The target is an Hpt domain-containing protein from a Planctomycetales bacterium.

Target sequence: MKPTEDVLDREAALSAALHDPSLLSQLVGLFAGYYPGLLDDIRDAVSAQDSVQVRETVHRLKGAIGTFHSREAFQTARKLEAMAKDGELADAMLTYRQLAEQVLTLAAVLDHLVLELQSETANG

Starting binder: MITREILERLKAEQRKYLEEAKRNRRILEELGLPPDPSNEEGIESYEAALEFLEALYEMQARQ

Modelled complex:
Amino acid sequence: MKPTEDVLDREAALSAALHDPSLLSQLVGLFAGYYPGLLDDIRDAVSAQDSVQVRETVHRLKGAIGTFHSREAFQTARKLEAMAKDGELADAMLTYRQLAEQVLTLAAVLDHLVLELQSETANG
Amino acid sequence: MITREILERLKAEQRKYLEEAKRNRRILEELGLPPDPSNEEGIESYEAALEFLEALYEMQARQ
């Protein structure tokens, strides 16, 4: 079982949202609407061996991941981006699957954090 | 809806991290030490986040 701290630094995520739980909720909501399309586009680009599209789309997802300070997902995105820059996409589908899993986990952890903070506010 | 004012504050927070990481890089350079890989990853992450925040704001505004 992987601790939440390995997926997300809670304090860093709150700091990125100016320590404002409502703003964090808004950012997480925008992220949730954003990433599924990016993951689909990356998968399609890897399947098509389109190095330029992989690189450009992964770069966008990398920015979203970086906003929430998720090191594991960011490192996997960097790896896939580097493979695309080098034109070495033979094993890219495996790296993509790892990235997709990490992004889904990140999204779930962010949702949990938002719910936790909303519960704290409602109890106040 | 994130306003332009709030967007700039979000970006300023990322820039704060970026500038701190750049100072750390300079300190190591001045000491003749190699860059810290974790610090360099941080710089890349903060730069990527700044690009994303602007893109996200523009995407939101088109809705």

All structures and binding effects described here were predicted by computation, and none was measured.

## Variant 1: Q14P, E41L, A48M

Binder Glu41 lay against target Phe74, hydrogen-bonded to Gln75 and formed a salt bridge with Arg78, while binder Gln14 and Ala48 only grazed the target. Predicted affinity was lower than for the starting design. Met48 reached target His59, Lys62 and Phe74, but Leu41 gave up the polar bonds, and proline may have distorted the first helix.

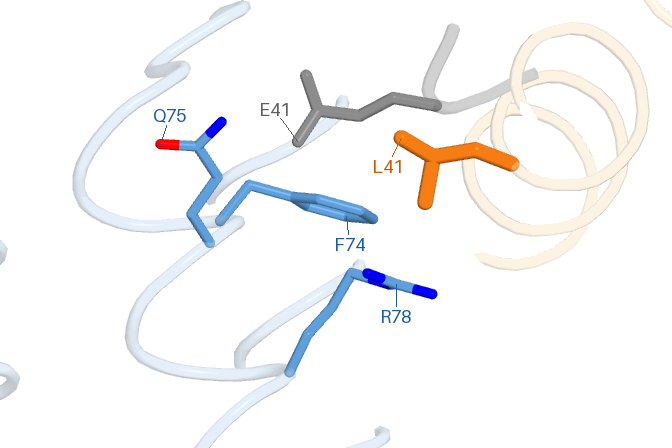
E41L beside target Phe74, Gln75 and Arg78, with the old side chain gray, the new one orange and target residues blue. Throughout, dashed lines are the polar contacts of just the one model drawn; only those that persist from model to model count as bonds in the text.

## Variant 2: A49D

Binder Ala49 rested on target Thr67. Aspartate was predicted to be damaging. No reliable pose emerged, perhaps because burying a charge here was too costly.

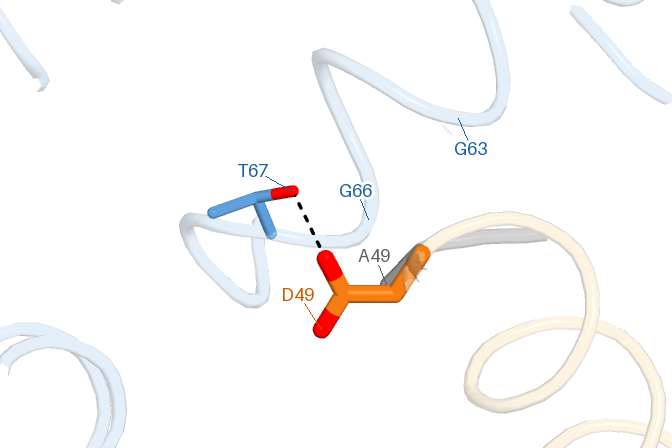
A49D with target Gly63, Gly66 and Thr67.

## Variant 3: R9H, Q14H, E41F, L53Q

Binder Arg9 lay on target Leu18, Glu41 held the patch around Phe74, and Gln14 and Leu53 made glancing contacts. Together the edits were predicted to diminish binding. His9 kept Leu18 and His14 met Ala16, but Phe41 shifted toward target His69 and Arg71, and Gln53 found no stable partner. Binder Leu10 also lost target Ala17 and Leu23, so the cost may have been shared.

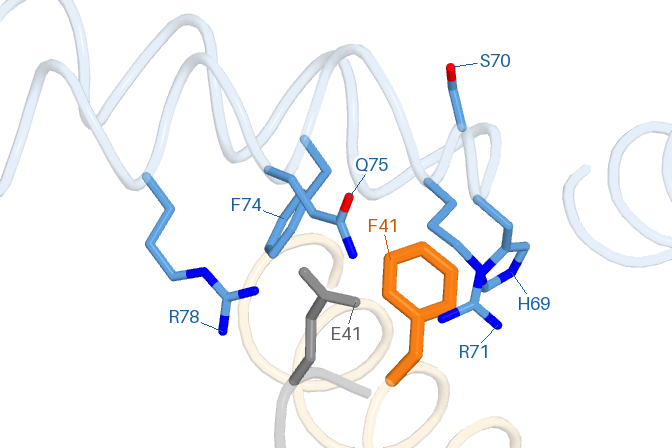
E41F with target His69, Arg71, Phe74, Gln75 and Arg78.

## Variant 4: A49L

This edit enlarged binder Ala49, the neighbor of target Thr67. The variant was expected to be a weaker binder. Leucine touched both Gly66 and Thr67, but probably crowded a spot where the helices ran close together.

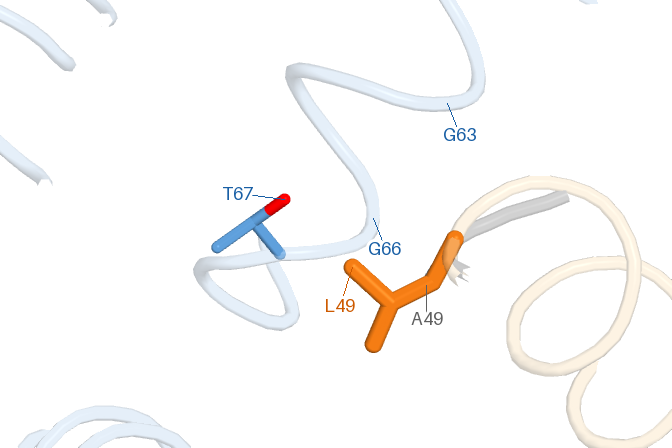
A49L with target Gly63, Gly66 and Thr67.

## Variant 5: E41P, E44Q, L56A

Binder Glu41 and Glu44 both paired with target Arg78, Glu44 also paired with Lys62, and Leu56 contacted Leu30. Predicted affinity fell. Ala56 still touched target Leu30 and added Tyr34, but Pro41 and Gln44 made no lasting contact, suggesting that the hold on this basic patch mattered.

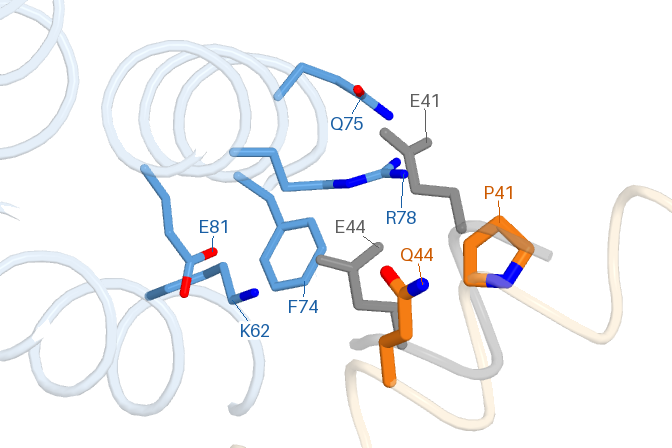
E44Q and E41P with target Lys62, Phe74 and Arg78.

## Variant 6: Y17F, E41K, E44M, A49T

Binder Tyr17 hydrogen-bonded to target Ser15 and leaned on His69, the two glutamates faced Arg78, and Ala49 met Thr67. The combination was predicted to be severely damaging. It gave no dependable pose. Removing both acids and placing lysine near target arginines plausibly created repulsion, though no edit was isolated.

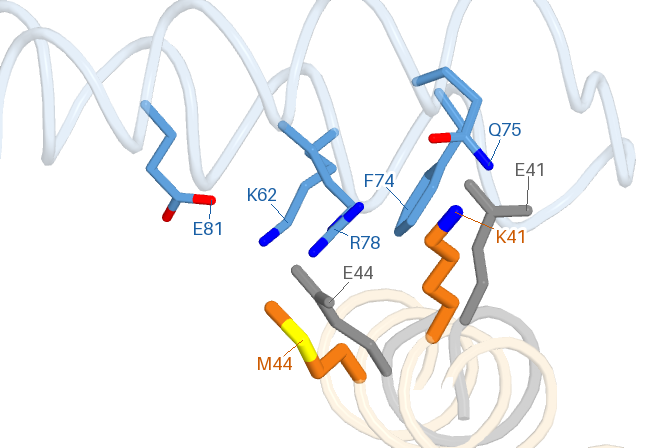
E44M and E41K with target Lys62, Phe74 and Arg78.

## Variant 7: I2Y, E41S, F52L

Binder Ile2 contacted target Leu23 and Leu27, Glu41 bonded to Gln75 and Arg78, and Phe52 covered Tyr34, Gly63, Ala64 and Thr67. Predicted affinity was far lower. The complex could not be modelled with confidence, possibly because separate anchors were disturbed at once.

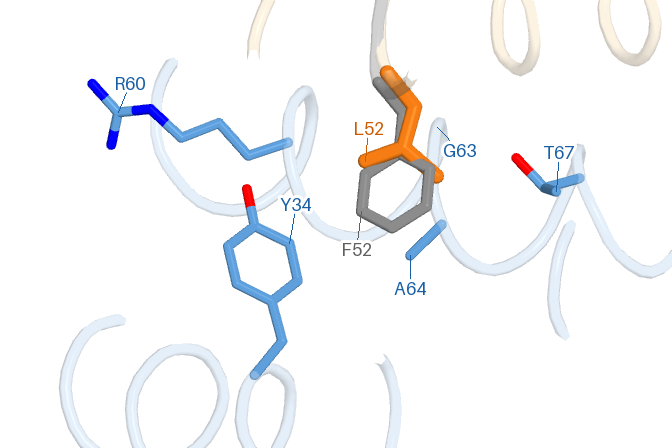
F52L, laid onto the earlier design's pose, with target Tyr34, Gly63, Ala64 and Thr67.

## Variant 8: F52Q

Here only binder Phe52 changed, the ring lying between target Tyr34 and Gly63. Glutamine was predicted to diminish binding. It touched target Arg60 and Gly63 but left Tyr34, Ala64 and Thr67. The hollow over the small glycine and alanine apparently needed a broad nonpolar group.

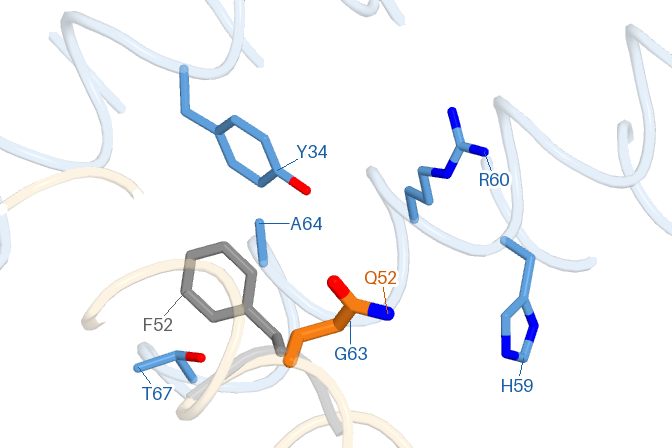
F52Q with target Tyr34, Arg60, Gly63, Ala64 and Thr67.

## Variant 9: M59F

Binder Met59, late in the second helix, touched target Tyr34. Phenylalanine was predicted to be advantageous, and this variant became the current lead. The ring covered Gly33 as well as Tyr34, and binder Gln60 settled against target Leu30. Glycine has no side chain, so it likely offered a flat seat for the ring.

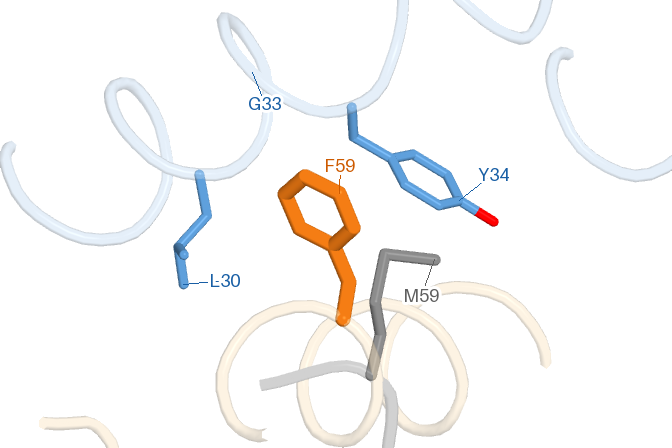
M59F with target Leu30, Gly33 and Tyr34.

## Variant 10: I2A, E13R, E41S

In the current lead, binder Ile2 contacted target Leu23, Leu27 and Leu30, Glu13 hydrogen-bonded to Ser15 and lay on Leu18, and Glu41 bonded to Gln75. A much weaker binder was expected from these edits. No credible pose was found; shortened side chains and a reversed charge could each have contributed.

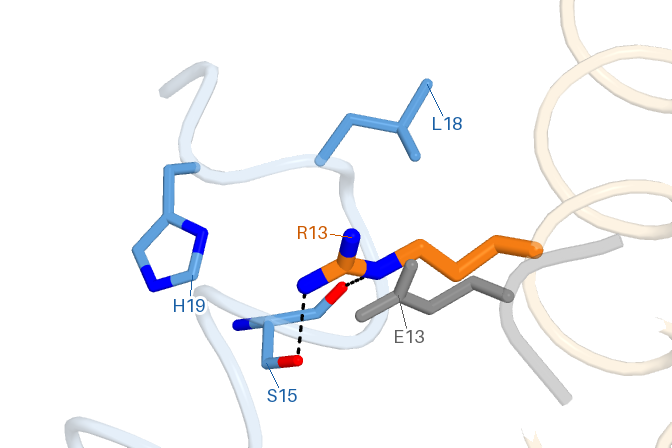
E13R with target Ser15, Leu18 and His19.

## Variant 11: E41V, A48V, Q60E

Binder Glu41 sat at target Phe74, Gln75 and Arg78, Ala48 skimmed Lys62 and Gly63, and Gln60 touched Leu30. Predicted affinity dropped below that of the current lead. Both valines made contact around Phe74, but Glu60 nearly left Leu30 and binder Ile2 lost the target's leucines, which may have outweighed the new packing.

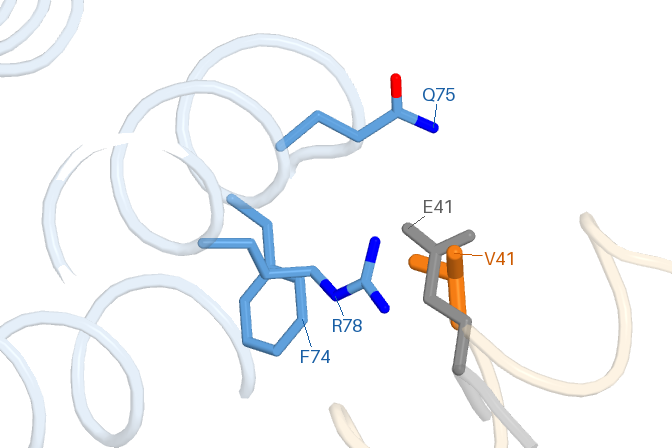
E41V with target Phe74, Gln75 and Arg78.

## Variant 12: I6M, E44K, L56A, F59Y

Binder Ile6 met target Leu23, Glu44 paired with Lys62 and Arg78, and Leu56 and Phe59 shared Tyr34. The set was predicted to diminish binding sharply. Without a trustworthy pose the cause stayed uncertain, but lysine between positive target residues was a likely contributor.

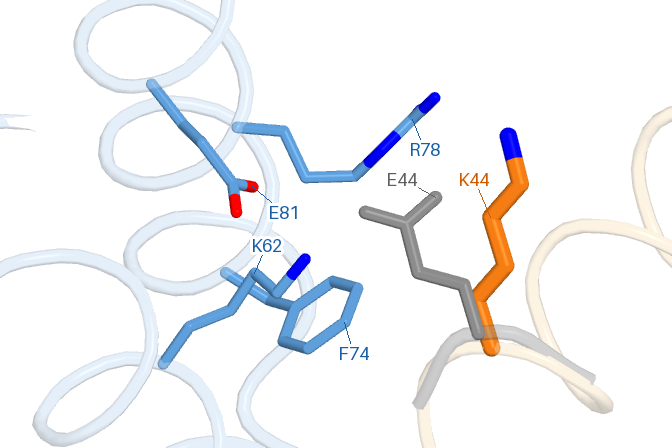
E44K with target Lys62, Phe74, Arg78 and Glu81.

## Variant 13: A49S

Binder Ala49 still rested on target Thr67. Serine was predicted to boost binding and was carried into the current lead. It kept the packing and added a hydrogen bond to Thr67. Unlike aspartate or leucine, it seemed to suit the tight space by being both small and uncharged.

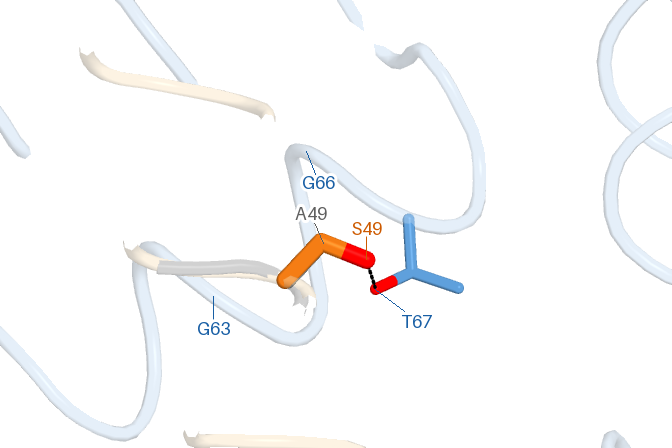
A49S with target Gly63, Gly66 and Thr67.

## Variant 14: F59A

Binder Phe59 lay across target Gly33 and Tyr34. With alanine, predicted affinity was much lower. Ala59 had no persistent contact, and binder Gln60 lost target Leu30, supporting the idea that the ring anchored this end of the helix.

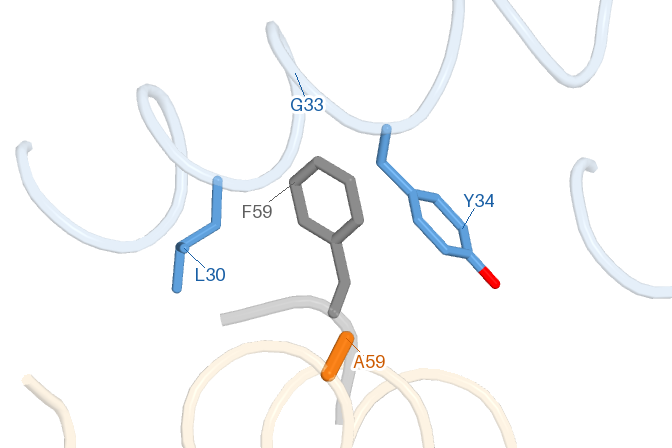
F59A with target Leu30, Gly33 and Tyr34.

## Variant 15: E13Q

Binder Glu13 lay against target Leu18. The edit was predicted to be tolerated, with little change, and was not kept. Gln13 only brushed Ser15 and Leu18, so the negative charge appeared dispensable.

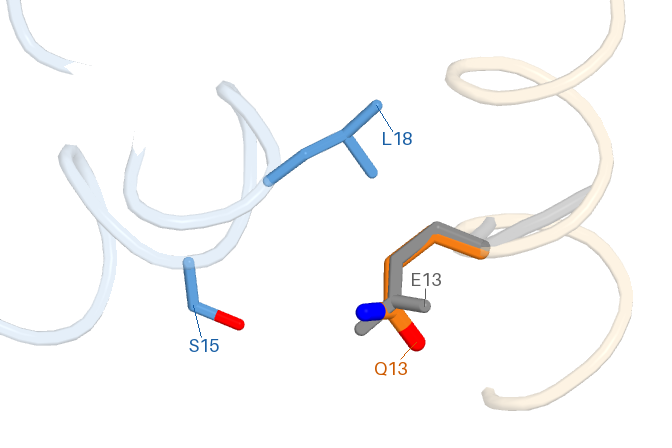
E13Q with target Ser15 and Leu18.

## Variant 16: S45A

Binder Ser45 touched target Phe74. Predicted affinity was about the same, and the current lead stood. Alanine kept the contact, suggesting that the hydroxyl added little.

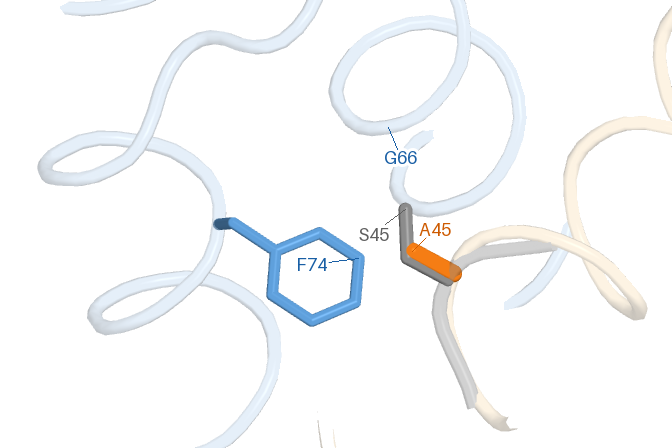
S45A with target Gly66 and Phe74.

## Variant 17: L10M, Q14F, Y17W, S45A

Binder Leu10 contacted target Ala17, Leu18, Leu23 and Leu27, Gln14 grazed Ala16, Tyr17 bonded to Ser15, and Ser45 met Phe74. The variant was expected to be a stronger binder and became the current lead. Met10 kept the leucines, Phe14 lay on Ala16 and Thr67, and Trp17 packed against Ser15. Since S45A alone was neutral, the gain probably came from the first-helix edits, perhaps through broader aromatic coverage.

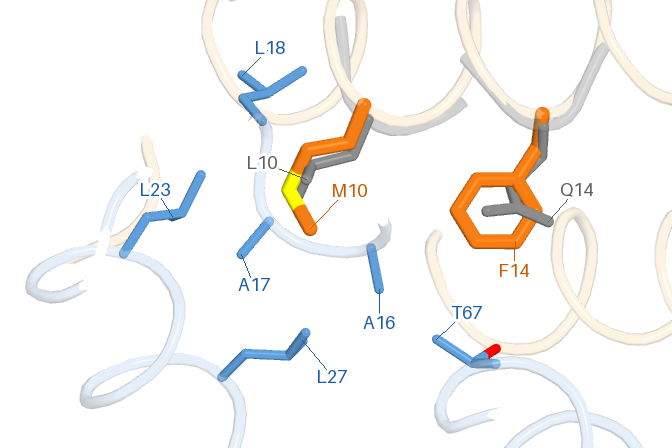
L10M and Q14F with target Ala16, Leu18, Leu23, Leu27 and Thr67.

## Variant 18: E41M, L53F, L56I

Binder Glu41 now paired with target Arg71, bonded to Gln75 and touched Phe74. Binder Leu53 skimmed Leu27 and Thr67, and Leu56 contacted Leu27, Leu30 and Tyr34. Predicted affinity was higher, and all three edits entered the current lead. Met41 stretched along Arg71, Phe74, Gln75 and Arg78, Phe53 met Thr67, and Ile56 kept Leu30 and Tyr34. Added packing may have offset the lost polar bonds, though no single edit could be credited.

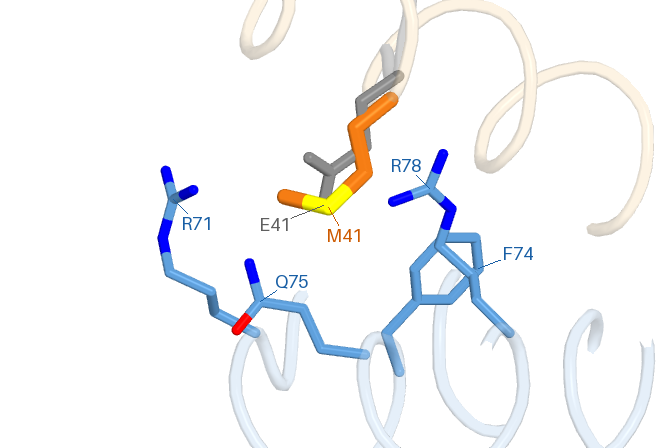
E41M with target Arg71, Phe74, Gln75 and Arg78.

## Variant 19: R9Q, F52A, F59E

Binder Arg9 lay on target Leu18, Phe52 spanned Tyr34, Gly63, Ala64 and Thr67, and Phe59 covered Gly33 and Tyr34. These edits were predicted to be highly damaging. Gln9 kept Leu18, but Ala52 retained only Gly63 and Glu59 only Tyr34. Losing both rings was the likely cause, consistent with the earlier single edits at those positions.

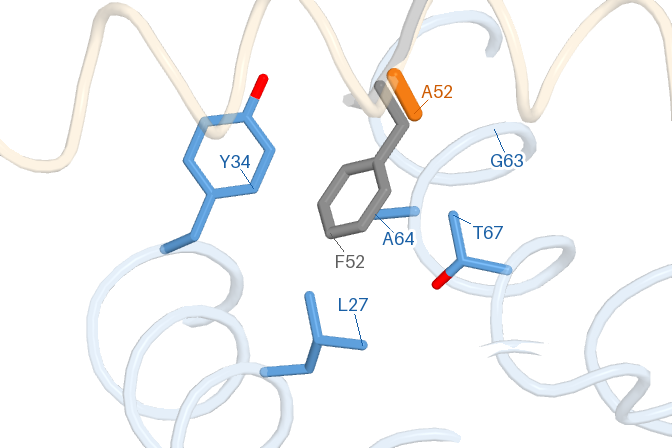
F52A with target Tyr34, Gly63, Ala64 and Thr67.

## The final design

Variant 18 was the best overall, with a confidently modelled interface and predicted affinity far above the start. It carried L10M, Q14F, Y17W, E41M, S45A, A49S, L53F, L56I and M59F.

Final binder: MITREILERMKAEFRKWLEEAKRNRRILEELGLPPDPSNEMGIEAYEASLEFFEAIYEFQARQ

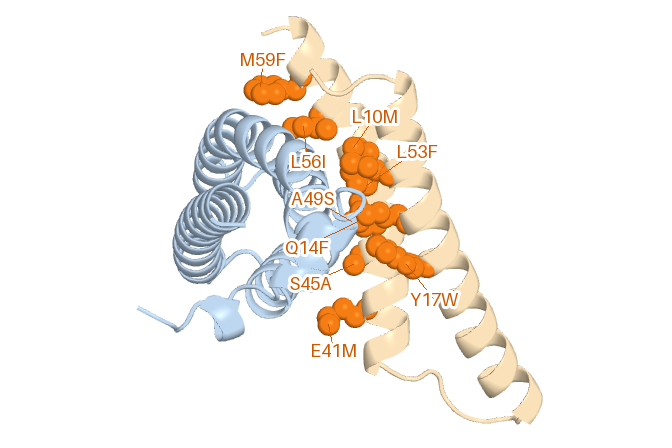
The final complex, with the target pale blue, the binder pale orange and side chains that differ from the start as orange spheres.

## What the predictions favored

Single edits gave the clearest guidance. The predictions favored phenylalanine at binder position 52, over target Gly63 and Ala64, and at 59, over Gly33 and Tyr34. At binder position 49 they favored a small, neutral hydrogen-bonding side chain facing target Thr67.

Evidence from combined edits was less direct. It favored nonpolar side chains at binder positions 2, 6, 10 and 56 against the target's leucines, aromatics at 14, 17 and 53, and glutamate at 44 between target Lys62 and Arg78. Binder position 41 accepted methionine along target Phe74, while 13 could lose its charge and 45 its hydroxyl.

The changes to avoid, according to the predictions, were shrinking the rings at binder positions 52 and 59, placing bulk or an acid at 49, and probably putting lysine opposite the target's basic patch.